Biochemist: How does a minibinder grip a site where aromatic and aliphatic side chains lie among charged ones, along strands with backbone groups to satisfy? The target is a DUF4288 domain-containing protein from Pseudomonas.

Its sequence is: MNRYAAEILFAFINPESKAKKNICERKIAIFEANNPEDAYLKATEKGASEEFSFSDEGVTFQYLFLGVSELISLESEDGDIAWATYEERLTPLERIGKFIPPKSKLKAFNNFNKKGKIKLLK

The starting binder is: MSLKERLMKEYGFSESLAEKAIKAILFVAGETGKGDFNQDNYGLSVEIEPDEDEDGRIVTLFVYNKDGDLILIVKIDKETRKIVVKRIEPNQ

Structural biologist: It has to cover nonpolar surface without stranding polar groups. All the structures and binding changes we discuss come from computation, not measurement.

Biochemist: What does R87M do, in the binder's fourth strand?

Structural biologist: It comes out behind in the prediction. Arg87 forms a salt bridge with target Asp56 and a hydrogen bond, involving backbone, with target Glu57. The variant cannot be placed reliably, perhaps because methionine has no charge to offer these acids.

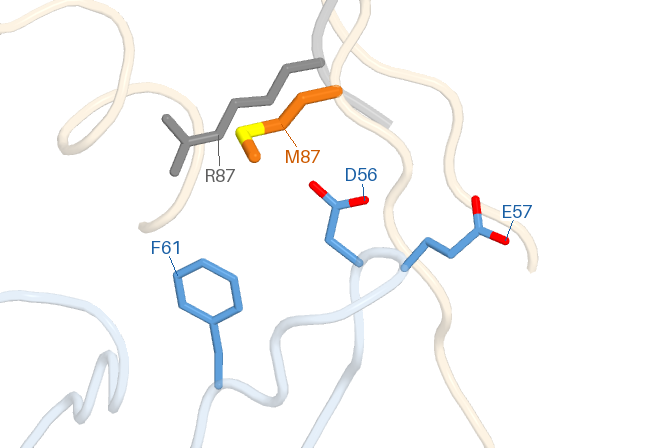
R87M beside target Asp56, Glu57 and Phe61, with the old side chain gray, the new one orange and target residues blue. In every panel, a dashed line is a polar contact in that particular model; the discussion ignores those that don't recur across predictions.

Biochemist: And F37I+I83V, in a loop and the fourth strand?

Structural biologist: Predicted binding is weaker. Phe37 rests on target Ile23, while Ile83 covers target Phe52 and Phe54. Smaller side chains may cover less, but the variant's placement is uncertain and I cannot separate the mutations.

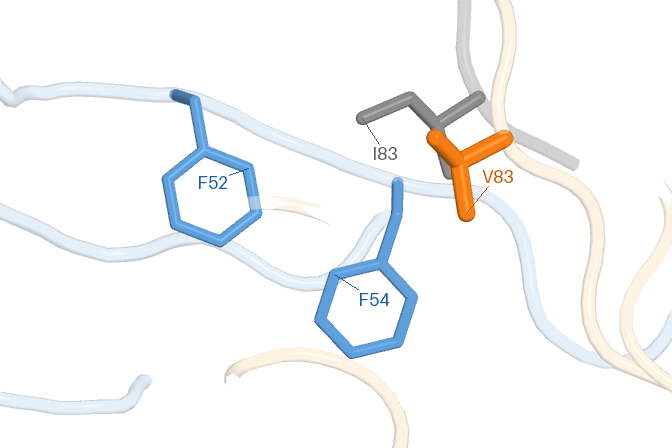
I83V beside target Phe52 and Phe54.

Biochemist: What about E47W+R87I?

Structural biologist: That also comes out behind in the prediction. Glu47, in the first strand, pairs with target Lys122, and Arg87 with target Asp56. Neither replacement can form a salt bridge, which may explain why no dependable arrangement emerges.

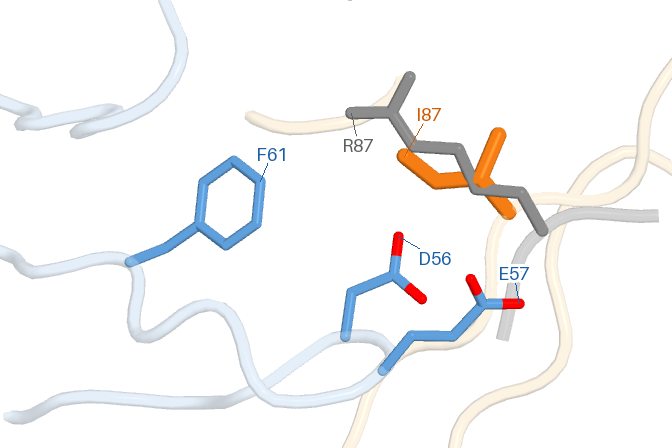
R87I near target Asp56, Glu57 and Phe61.

Biochemist: How does L3Y+G35L+I83K fare?

Structural biologist: It is predicted to bind far more weakly. Leu3, in the first helix, lies against target Ile118 and Leu120; loop residue Gly35 has no regular partner. Putting a charge where Ile83 meets aromatic rings could be costly, though there is no trustworthy complex to inspect.

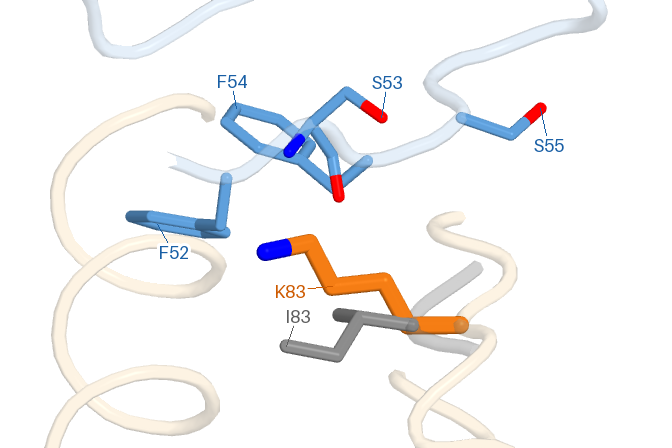
I83K, overlaid on the earlier pose, with target Phe52, Ser53, Phe54 and Ser55.

Biochemist: What happens with the loop mutation N41A?

Structural biologist: It comes out ahead in the prediction and becomes the working design. Asn41 grazes target Lys115 and Gly116, whereas alanine grazes target Lys117 and Ile118. A methyl group may suit that isoleucine better than an amide does. Still, binder Val85 and Arg87 lose some packing, so the contacts hardly explain the gain.

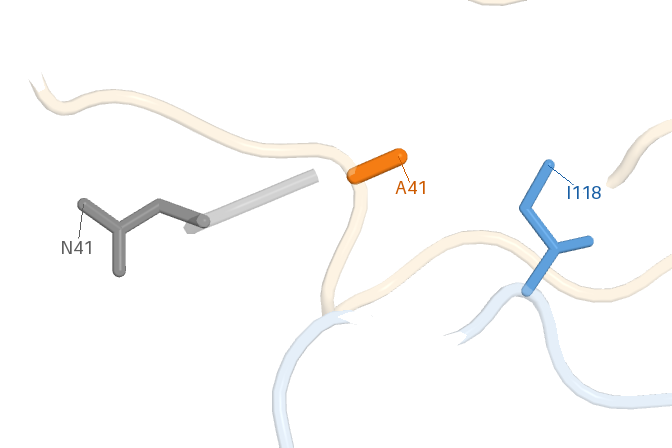
N41A near target Ile118, with the old binder overlaid on the new pose.

Biochemist: From there, what about K20Q+T32F, in the second helix?

Structural biologist: The pair is predicted to bind more weakly. Gln20 keeps target Phe52 but loses lysine's contact with target Glu50 and its hydrogen bond to the target's Ser49 backbone. Phe32 reaches target Phe12 as well as Ile23, apparently too little compensation, and binder Leu3 and Arg6 leave target Leu120.

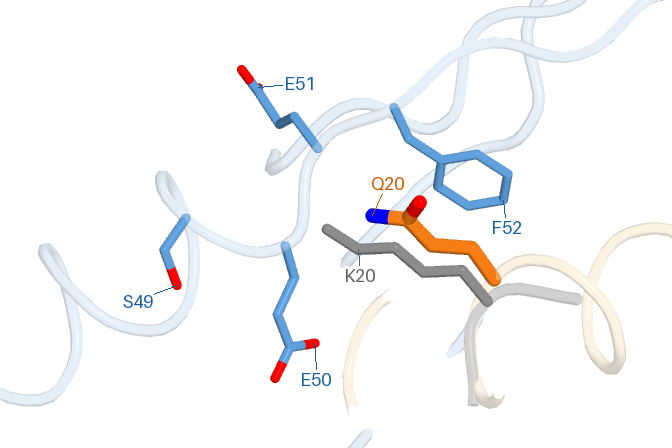
K20Q beside target Ser49, Glu50, Glu51 and Phe52.

Biochemist: And L3I+V28A+R87L?

Structural biologist: It falls far behind in the prediction. The mutations reshape the side chain facing target Ile118 and Leu120, shorten second-helix Val28 beside target Asp56, and remove the charge pairing with that aspartate. With no settled position for the binder, any could contribute.

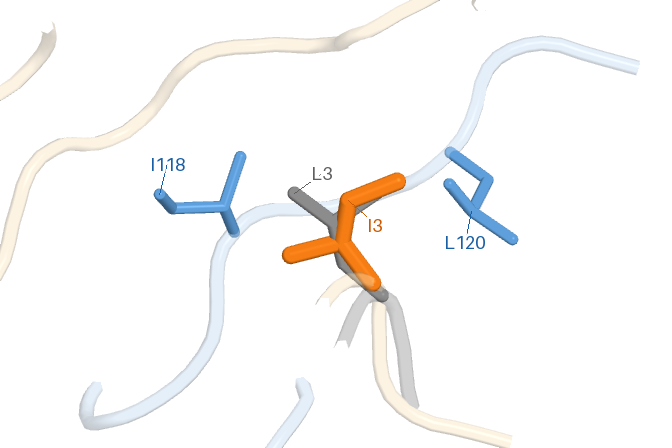
L3I beside target Ile118 and Leu120.

Biochemist: What does F27M+K86L give?

Structural biologist: Much weaker predicted binding. Phe27, on the second helix, nestles among target Phe12, Ile23, Phe54 and Phe61, while fourth-strand Lys86 only brushes target Glu57. I suspect flexible methionine replaces the ring poorly, but that mutation is not isolated and the variant's docking is unclear.

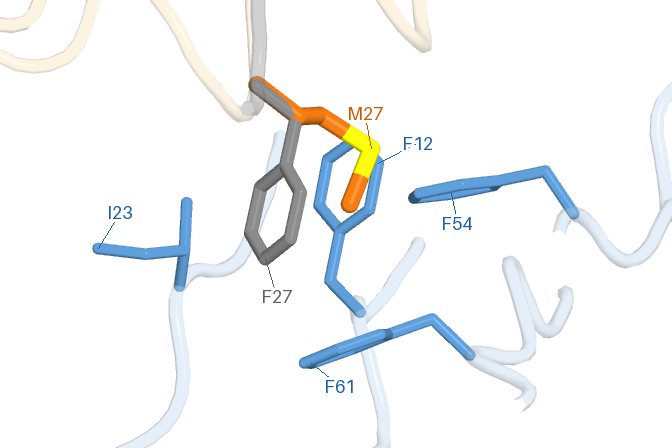
F27M, overlaid on the earlier pose, among target Phe12, Ile23, Phe54 and Phe61.

Biochemist: How about R87E alone?

Structural biologist: The prediction puts it far behind. Glutamate still touches target Asp56, but like charges replace the salt bridge. The binder shifts, and its Leu3 and Val46 lose target Ile118. Together with the methionine result, this suggests that positive charge matters here.

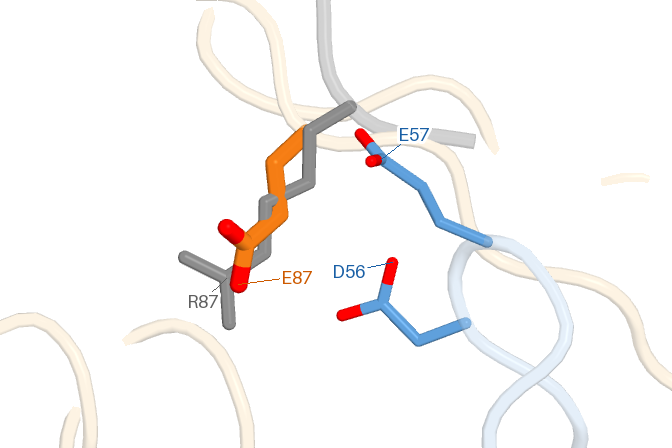
R87E beside target Asp56 and Glu57.

Biochemist: And I22A+A41R?

Structural biologist: This variant is predicted to bind far more weakly. Second-helix Ile22 and loop residue Ala41 both skim target Ile118, contacts too slight to explain it, and no clear binding mode appears. Arginine might crowd the loop, or Ile22 might support the binder's fold.

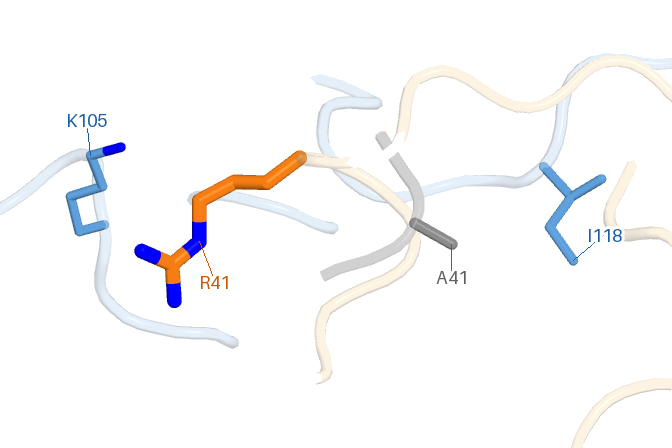
A41R, overlaid on the earlier pose, with target Lys105 and Ile118.

Biochemist: What about I22T+K86Y?

Structural biologist: It too comes out far behind in the prediction. Thr22 has no consistent target contact, and Tyr86, like lysine, only brushes target Glu57. The binder moves, losing Leu3's packing and Leu44's backbone bond to target Lys119. The effect may be indirect, through the fold.

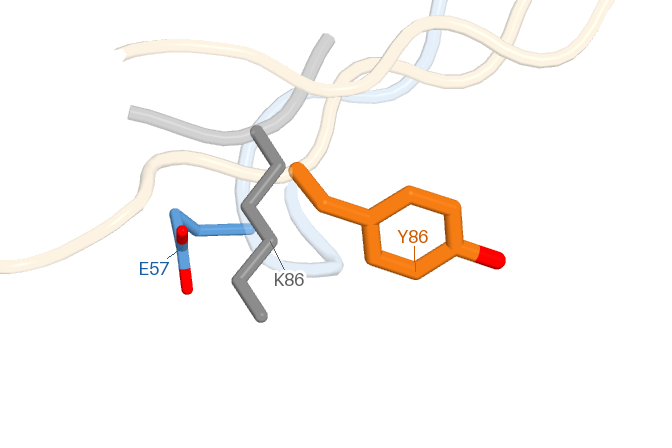
K86Y near target Glu57.

Biochemist: How does K20R+A24V do, in the second helix?

Structural biologist: It is predicted to bind more tightly, and both mutations join the working design. Arg20 stays against target Phe52 and hydrogen-bonds to the target backbone at Glu51 instead of Ser49. Val24 reaches target Phe52 and Phe54, where alanine meets only the latter, although binder Ile83 loses Phe52. Better filling beside the rings is plausible, but either mutation could be responsible.

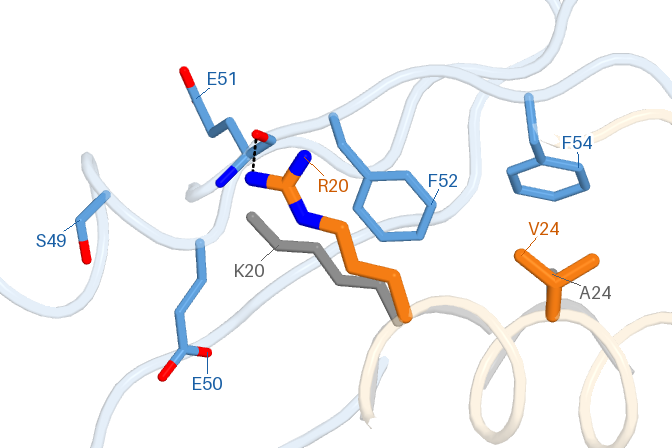
K20R+A24V with target Ser49, Glu50, Glu51, Phe52 and Phe54.

Biochemist: And G33L+F37M+E89K?

Structural biologist: That comes out ahead in the prediction, so all three are kept. Met37 has only a glancing contact with target Ile23, less than phenylalanine has. Binder positions 33, in the second helix, and 89, in a loop, lack steady target contacts before and after. The interface does not explain this gain.

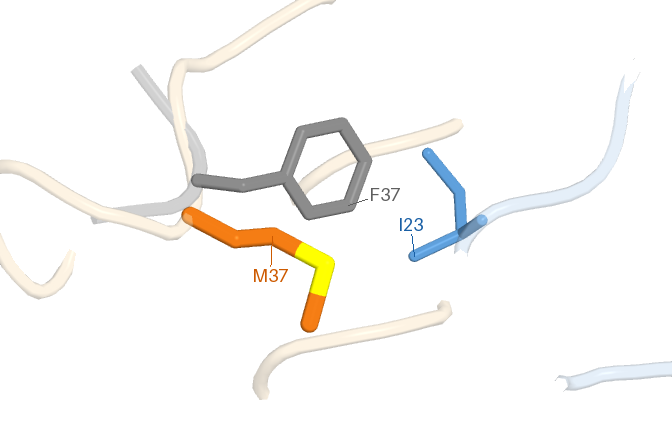
F37M beside target Ile23.

Biochemist: What comes of L3I+V46L?

Structural biologist: Weaker binding is predicted. Ile3 retains target Ile118 and Leu120, but first-strand Leu46 loses valine's packing on Ile118, and its backbone bonds move from target Lys119 and Leu121 to Lys117 and Lys119. The strand pairing seems to slip, which new contacts elsewhere apparently cannot offset.

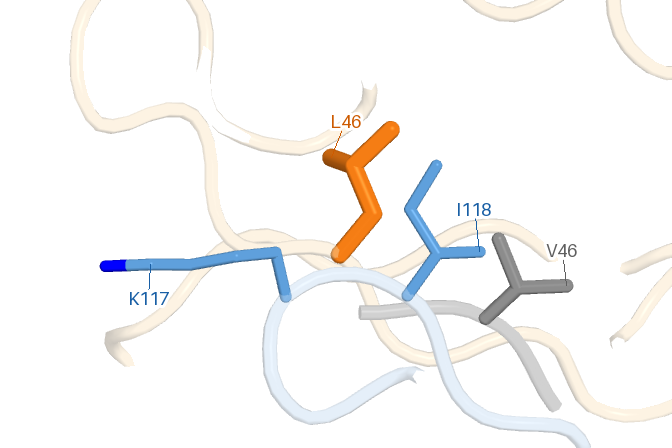
V46L near target Lys117 and Ile118, with the old binder overlaid on the new pose.

Biochemist: And K23L+L44Q+K86G?

Structural biologist: It lands far behind in the prediction. Second-helix Lys23 lies against target Phe12, Phe52 and Tyr63, hydrogen-bonds to that tyrosine and pairs with target Glu25. Leucine cannot supply those polar interactions. However, Leu44 bonds to the target backbone and glycine could loosen the fourth strand, so without a credible complex the cause stays open.

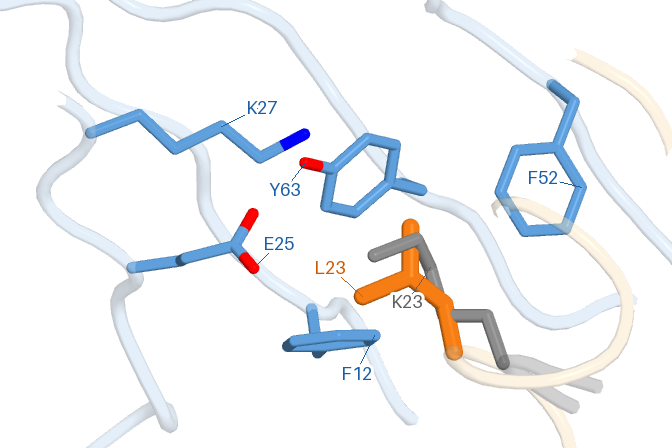
K23L among target Phe12, Glu25, Lys27, Phe52 and Tyr63.

Biochemist: What does E47V do?

Structural biologist: It is predicted to bind more weakly. Both side chains touch target Leu121, and binder Ala41 even gains a backbone bond to target Gly116, so the contacts offer no clear reason. Glutamate's charge may help near target Lys122, its partner in the starting design.

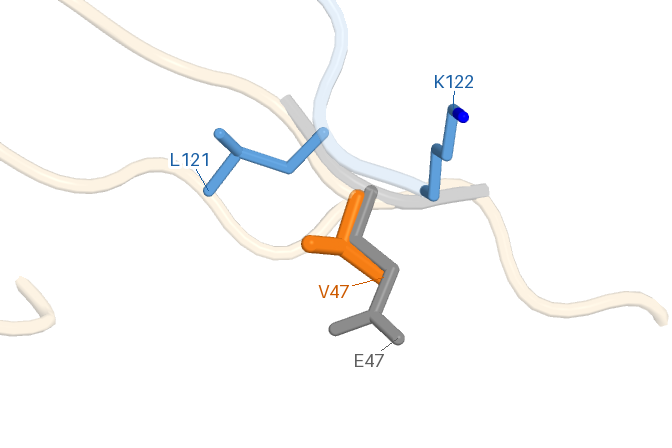
E47V beside target Leu121 and Lys122.

Biochemist: And L26A+R87M?

Structural biologist: The pair comes out far behind in the prediction. Alanine shortens second-helix Leu26, which meets target Ile118, and methionine cannot keep the salt bridge to target Asp56. Disturbing both patches may be why the binder finds no convincing position.

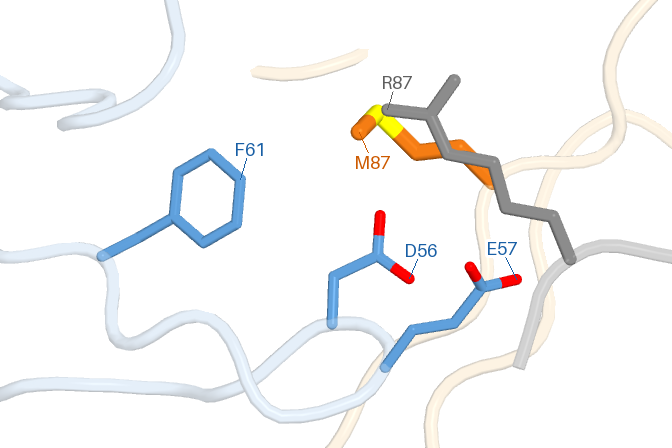
R87M near target Asp56, Glu57 and Phe61.

Biochemist: Which design is best overall?

Structural biologist: The one carrying K20R+A24V+G33L+F37M+N41A+E89K. It comes out far ahead of the start in the prediction, with a confidently modelled interface.

Its sequence is: MSLKERLMKEYGFSESLAERAIKVILFVAGETLKGDMNQDAYGLSVEIEPDEDEDGRIVTLFVYNKDGDLILIVKIDKETRKIVVKRIKPNQ

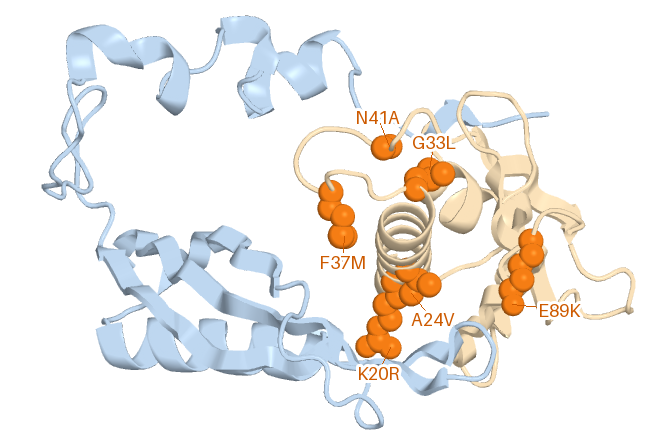
The whole final complex, with the target pale blue, the binder pale orange and side chains that differ from the start as orange spheres.

Biochemist: So what does this target want from a binder?

Structural biologist: The predictions favor two stretches of backbone pairing: binder Leu44 and Val46 with target Lys119 and Leu121, and binder Ile83 and Val85 with target Ser55 and Glu57. They favor nonpolar cover too, with the binder's aromatic Phe27 and branched Val24 and Ile83 on the target's phenylalanines, and its Leu3, Leu26, Val46 and small Ala41 around target Ile118.

Among the binder's charges, they favor Arg87 facing target Asp56, Lys23 facing target Glu25, Arg20 reaching the target backbone, and an acid at position 47. Only positions 41, 47 and 87 are tested singly, so the rest is less certain. The predictions argue against neutralizing or, especially, reversing the charge at binder position 87, and more tentatively against trimming the side chains that cover the target's phenylalanines and Ile118, or putting a charge at binder position 83.